Q: What are the two sequences?

A: The target is an antitoxin Xre/MbcA/ParS-like toxin-binding domain-containing protein from Rhodanobacter, possibly just one domain of it: MRLQARKMKGGIKSKNSAVRKMVVKTVTRRILKPLRHVEALEAVRSGLLPQELNILIERGYARAELVRLVGPRSTIERKLSGSIRLDLQESDRLARLSRIIAKAEAVFGNAEKARHWMERPSSRLPRGESPLSLLDTDGGTQVVTERLLQIEHGIFA

The starting design is a 65-residue minibinder: SEKIEIIRSKGRSLEEVVDAGVPESAIIPQIRFFLYVNPSLTPEEYEAAREMIERVLEKLLDRAQ

Structure prediction before any mutation:
Amino acid sequence: MRLQARKMKGGIKSKNSAVRKMVVKTVTRRILKPLRHVEALEAVRSGLLPQELNILIERGYARAELVRLVGPRSTIERKLSGSIRLDLQESDRLARLSRIIAKAEAVFGNAEKARHWMERPSSRLPRGESPLSLLDTDGGTQVVTERLLQIEHGIFA
Amino acid sequence: SEKIEIIRSKGRSLEEVVDAGVPESAIIPQIRFFLYVNPSLTPEEYEAAREMIERVLEKLLDRAQ
């Protein structure tokens, strides 16, 4: 009973406030402990909230493309509207999308530059697709990852 | 500084999710996943993450009233 065992009432405010602060600090410290890879896998398997997409939408990514990369449009839009957890496949796709975007932001040092690169069609890609559009398959994701590594480290043939 | 703004944006999104009635059991894994994909926080970014988590937990406690 991490939070619910300590319902707050207005009777003894200063004592209840100190207990509340201790509970909040204790739980926060536990959450901040470094995760092992096995623990991160369990987080995805428990089902991610679709609201992760809202952060990316606010950063300027096209909503329709983000939704397409996660699952069927009507399904994802309904889950967004109702704050419903994604299923395993949808969560895995969202996790992949989030990791690649976070990597791009790290490589370019700027979220706007990362988004521009991710959304810009490139003649070096099949049919002029954008890096973002390629994240619908493992193969496309690997192409994007390799391009980001080349940019980061200057590792070229 | 930019990672700090990303952390703060995440916090605002989670506060809205709390207001919508989403259970704690769905919110905590979301926070842990966010930290997993954003490893190696600077001390300033770590402090921003701590503040964000504390604010979300305070809001969960307020809702439980």

Q: Where do they meet?

A: The binder's third helix lies along the target's Arg20 to Leu32. Its second helix reaches target Ile31, Leu35, Val44, Leu48 and Glu52, and its first lies near target Gln51 to Arg59. All structures and outcomes here are in silico predictions, with binding judged from a modelled interface rather than measured.

Q: What happens with valine 17 to alanine and alanine 26 to serine in the binder?

A: The variant comes out behind in the prediction. Ser26 hydrogen-bonds to target Arg85, but Ala17 gives up valine's packing on target Gln51, and nearby contacts with target Leu49 and Ile55 disappear. The lost packing may outweigh the new bond.

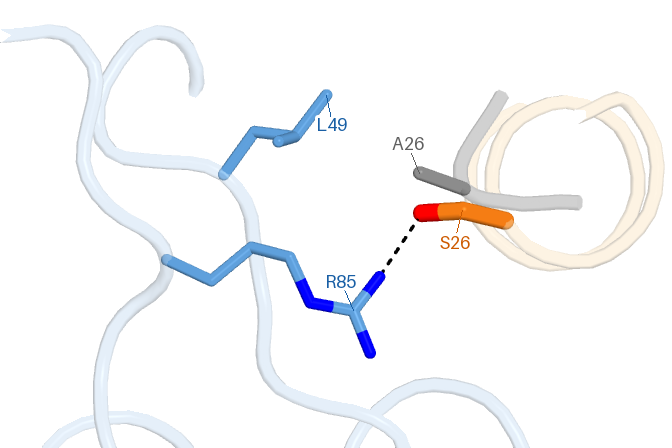
Alanine 26 to serine near target Leu49 and Arg85, with the old side chain gray, the new one orange and target residues blue. The close-ups each come from a single predicted structure, whose polar contacts are dashed; some don't hold up in repeat predictions, and the text doesn't count them.

Q: Isoleucine 6 to aspartate, with isoleucine 28 to alanine?

A: This falls far behind, and no reliable complex is predicted. The isoleucines rest on target Arg59 and Ile31 respectively, so removing their nonpolar bulk may be the cause.

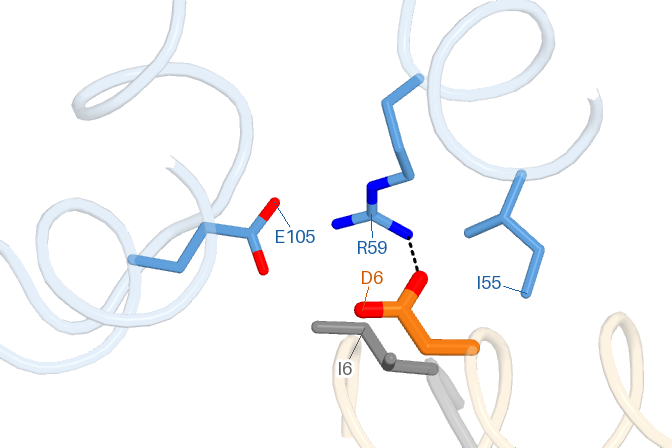
Isoleucine 6 to aspartate, with target Ile55, Arg59 and Glu105.

Q: Lysine 10 to tyrosine?

A: It comes out ahead in the prediction and becomes the parent sequence. Lysine's salt bridge to target Glu52 goes, while packing on target Ile55 stays. A ring may cover that hydrophobic side chain better than a flexible lysine does.

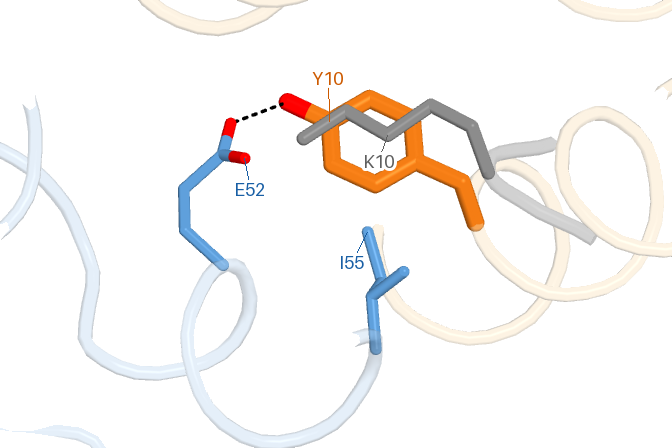
Lysine 10 to tyrosine, beside target Glu52 and Ile55.

Q: Tyrosine 10 to serine, plus leucine 57 to valine?

A: The pair lands behind the parent sequence. Ser10 still touches target Ile55, but Val57 keeps target Val24 and Val27 while losing Thr28 and Ile31. Both mutations shrink side chains, probably loosening the fit.

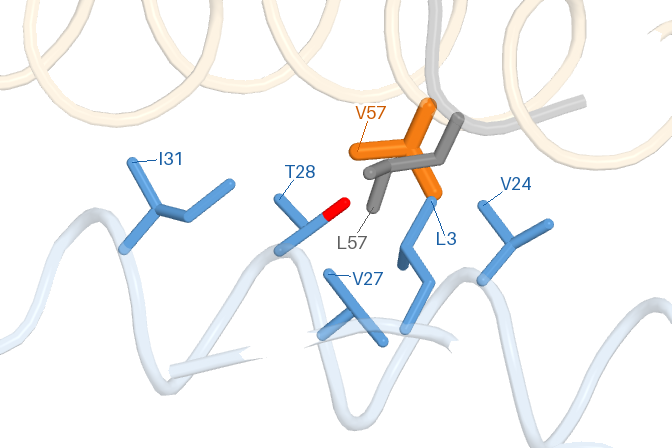
Leucine 57 to valine, among target Val24, Val27, Thr28 and Ile31.

Q: Arginine 32 to methionine?

A: The prediction is about level, so the parent sequence stays. Methionine keeps target Leu35 and trades Ile31 for Glu39, suggesting that a flexible chain serves here even without a charge.

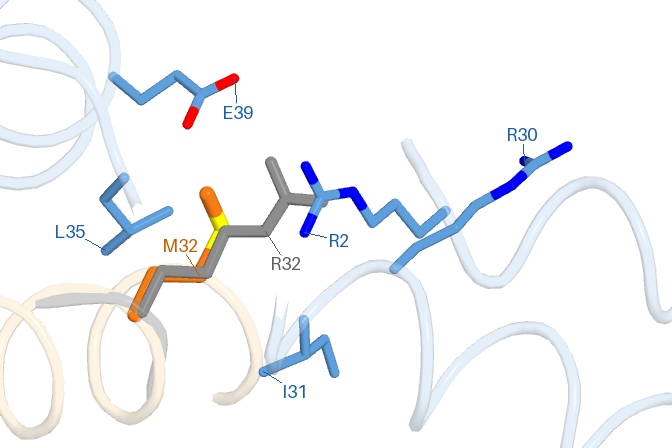
Arginine 32 to methionine, near target Ile31, Leu35 and Glu39.

Q: Valine 37 to alanine and leucine 57 to phenylalanine?

A: Together they come out behind. Ala37 loses valine's contact with target Arg99, and Phe57 retains target Val27 and Ile31 but not Val24 or Thr28. Leucine may fit this patch best, though neither replacement for it appears alone.

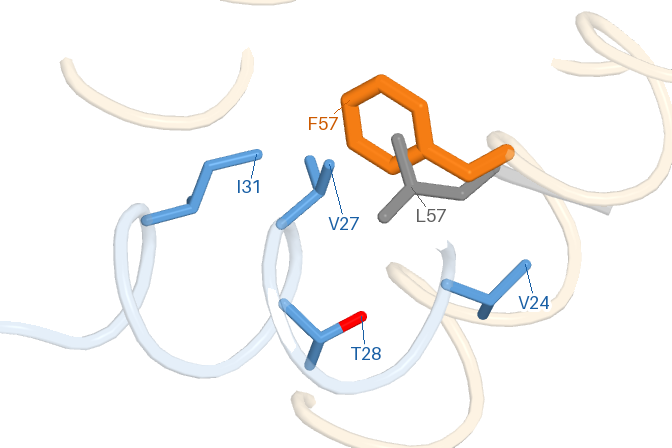
Leucine 57 to phenylalanine, against target Val24, Val27, Thr28 and Ile31.

Q: Isoleucine 53 to leucine, with glutamate 58 to arginine?

A: The prediction puts this variant far behind. Leu53 keeps the same target partners, Thr28, Ile31 and Leu32. Arg58 loses the salt bridge and backbone hydrogen bond to target Arg20 and brings like charges together, making it the likelier cause.

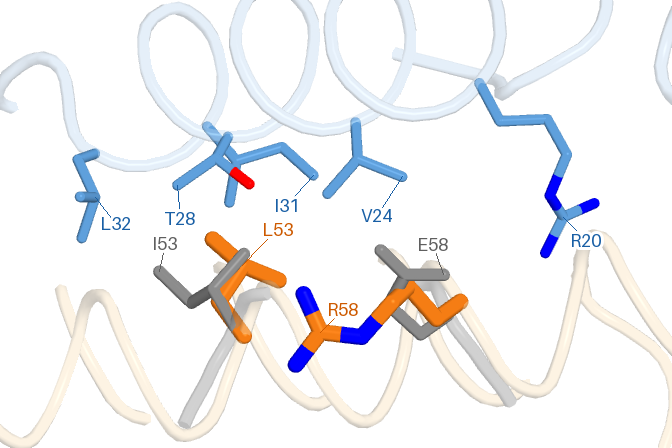
Isoleucine 53 to leucine and glutamate 58 to arginine, along target Arg20, Val24, Thr28, Ile31 and Leu32.

Q: Serine 13 to histidine and phenylalanine 33 to isoleucine?

A: This one trails the parent sequence. His13 gains packing on target Gln51 and Asn54. Ile33 keeps target Leu48 but exchanges Val44, Ala95 and Ser98 for Ala40 and Ala43, perhaps lacking the ring's reach.

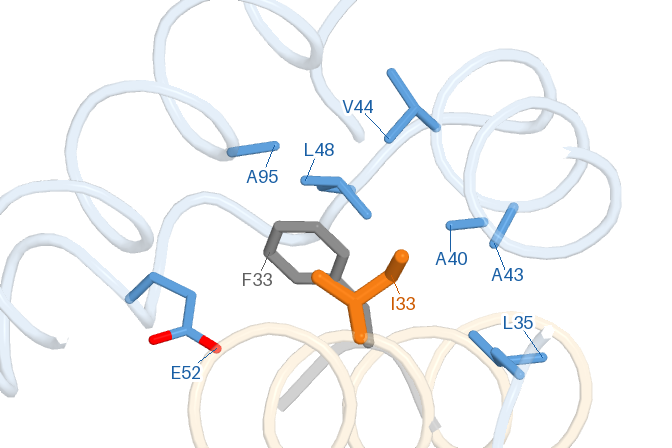
Phenylalanine 33 to isoleucine, among target Ala40, Ala43, Val44, Leu48 and Ala95.

Q: Alanine 26 to serine again, now with aspartate 62 to tyrosine?

A: The variant comes out ahead in the prediction, and both mutations join the parent sequence. Ser26 turns a glancing contact with target Arg85 into a hydrogen bond, while Tyr62 gives up a salt bridge and only grazes target Arg20. The serine may help, but it also appears in an earlier losing pair, so credit is uncertain.

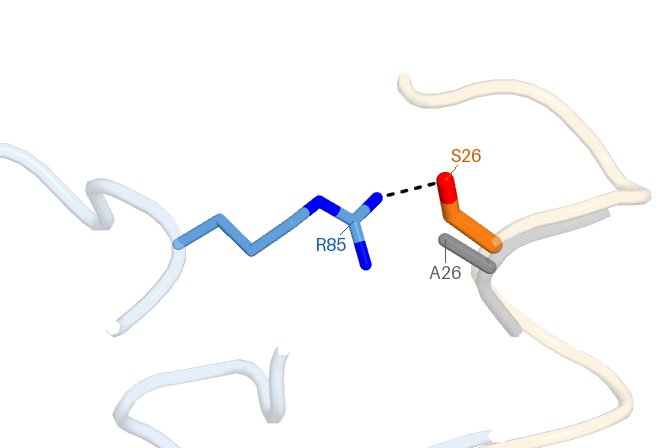
Alanine 26 to serine, next to target Arg85.

Q: Phenylalanine 33 to tyrosine?

A: It comes out behind. The ring keeps target Val44, Leu48 and Ala95, but moves from Glu52 and Ser98 toward Ala40 and Ala43. Binder Gln30 also loses a hydrogen bond to the backbone of target Gly47. The hydroxyl may be awkward to accommodate with these neighbours.

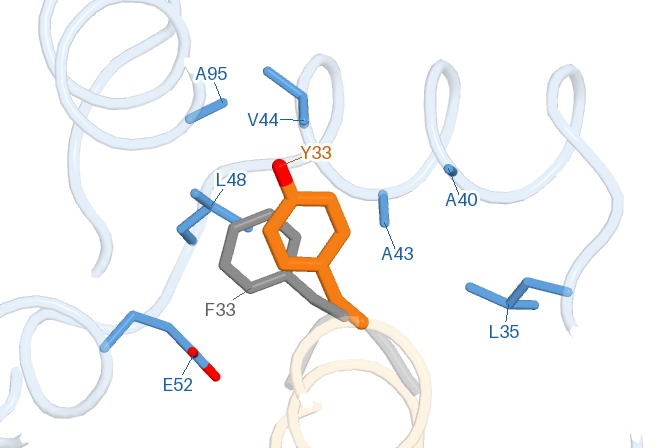
Phenylalanine 33 to tyrosine, surrounded by target Ala40, Ala43, Val44, Leu48, Glu52 and Ala95.

Q: And phenylalanine 33 to tyrosine together with phenylalanine 34 to serine?

A: Here the prediction is far ahead, giving a new parent sequence. Ser34 replaces packing on target Ile55 with a hydrogen bond to Glu52. Tyr33 lies against target Ala40, Ala43, Val44, Leu48 and Glu52, and binder Tyr10 and Ser13 engage target Gln51. Since Tyr33 alone loses ground, Ser34 makes the difference in this background, possibly by freeing room as well as bonding. Its effect without Tyr33 is unknown.

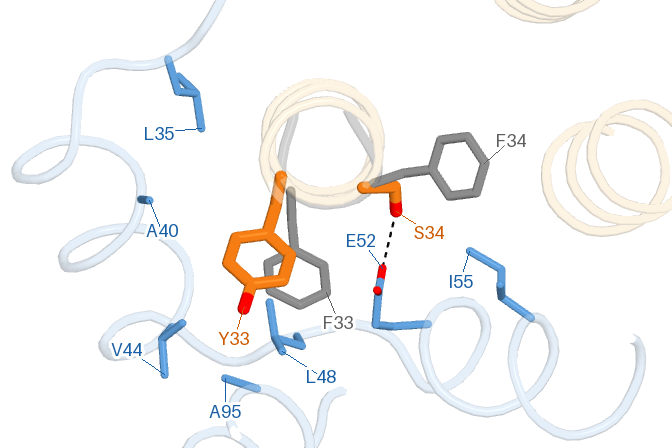
Phenylalanine 33 to tyrosine and phenylalanine 34 to serine, near target Val44, Leu48, Glu52 and Ile55.

Q: Tyrosine 10 to glutamate, with isoleucine 27 to phenylalanine?

A: The variant drops far behind, with no dependable placement on the target. Glutamate removes the ring from target Gln51 and Ile55 and may repel Glu52. Phenylalanine could also crowd a spot where isoleucine only brushes target Leu49.

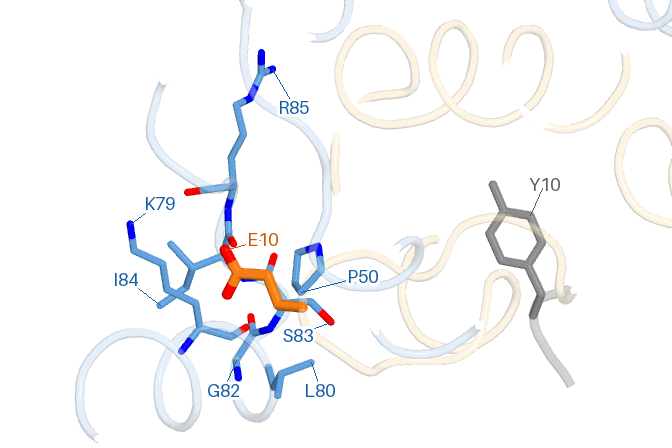
Tyrosine 10 to glutamate, overlaid on the earlier design's pose, with target Pro50, Lys79, Leu80 and Arg85.

Q: Serine 9 to phenylalanine and glutamate 58 to methionine?

A: These come out far behind in the prediction. Phe9 gains packing on target Asn54 and Glu58. Met58 lies against target Arg20, Lys21 and Val24 but cannot form the salt bridge, and binder Glu54 loses its own to target Lys25. Added packing seems a poor substitute for charge pairing here.

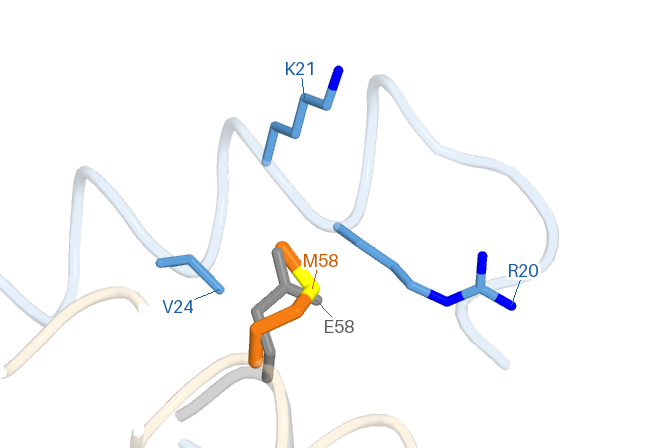
Glutamate 58 to methionine, beside target Arg20, Lys21 and Val24.

Q: Arginine 32 to tryptophan, plus serine 34 to asparagine?

A: The result is far behind, and the binder's position is uncertain. In the parent sequence, Arg32 hydrogen-bonds to the backbone of target Lys33, and Ser34 to target Glu52. Either bulkier replacement could disturb that arrangement.

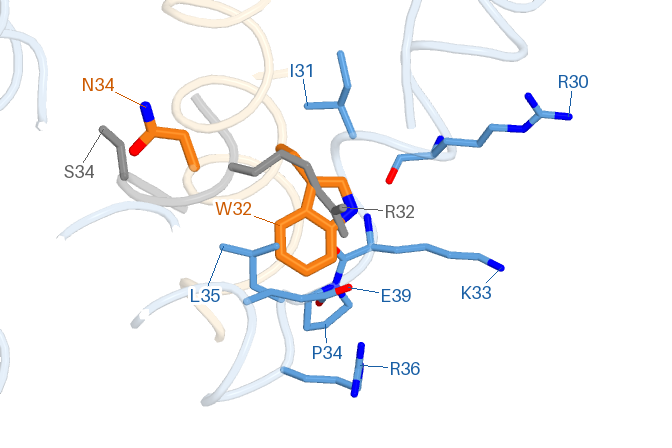
Arginine 32 to tryptophan and serine 34 to asparagine, overlaid on the earlier design's pose, near target Ile31, Lys33, Leu35 and Glu39.

Q: Arginine 32 to tyrosine alone?

A: By itself it comes out far behind. Tyrosine keeps target Ile31 and Leu35 and adds Glu39, but loses the bond to the Lys33 backbone, while binder Ser13 and Leu14 leave target Gln51. Methionine's level result in an earlier parent sequence suggests that the rigid ring may be part of the trouble.

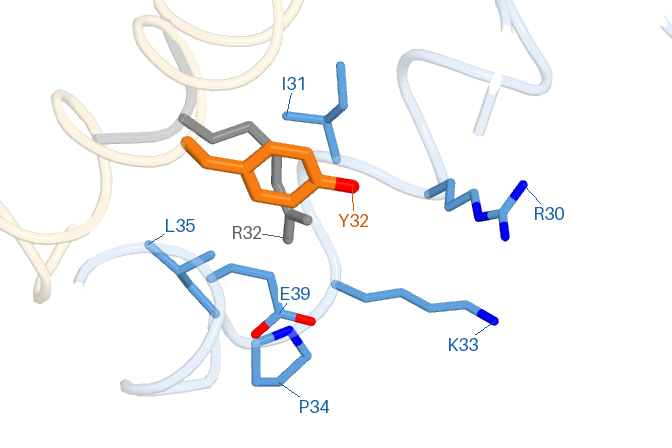
Arginine 32 to tyrosine, with target Ile31, Lys33, Leu35 and Glu39.

Q: Isoleucine 6 to phenylalanine and isoleucine 28 to valine?

A: The prediction leaves this pair far behind. Phe6 keeps target Glu58 and Arg59 but loses Ile55, and Val28 still meets target Ile31. The Ser13 hydrogen bond and Glu54 salt bridge also vanish from the binder's contacts, hinting at a wider shift that either mutation could cause.

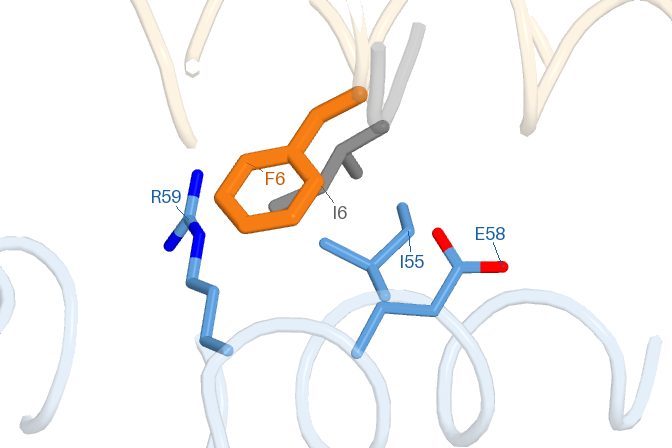
Isoleucine 6 to phenylalanine, by target Ile55, Glu58 and Arg59.

Q: Which design is best overall?

A: The one carrying Tyr10, Ser26, Tyr33, Ser34 and Tyr62. It comes out far ahead of the start in predicted binding, with a confidently modelled interface: SEKIEIIRSYGRSLEEVVDAGVPESSIIPQIRYSLYVNPSLTPEEYEAAREMIERVLEKLLYRAQ

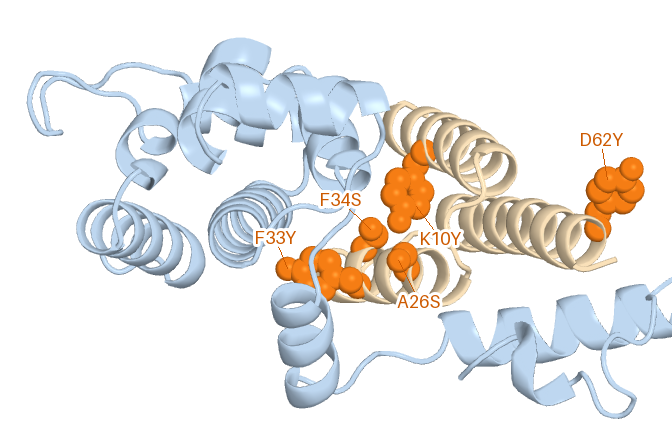
The final complex, with the target pale blue, the binder pale orange and side chains that differ from the start as orange spheres.

Q: What does this target want from a binder?

A: The predictions favor aliphatic side chains at binder positions 28, 53 and 57 against the target's Val24 to Leu32 stretch, with glutamate at 58 pairing with target Arg20. Around target Ile55, they favor isoleucine at 6 and tyrosine at 10. They favor a ring at 33 against target Val44 and Leu48, with tyrosine paying off only alongside a small Ser34 bonded to target Glu52. Position 32 suits a long, flexible chain, and serine at 26 can reach target Arg85.

The predictions argue against a ring at 32, losing the negative charge at 58, and resizing 6, 28 or 57. Apart from tyrosine at 32, those warnings rest on paired mutations and are less certain.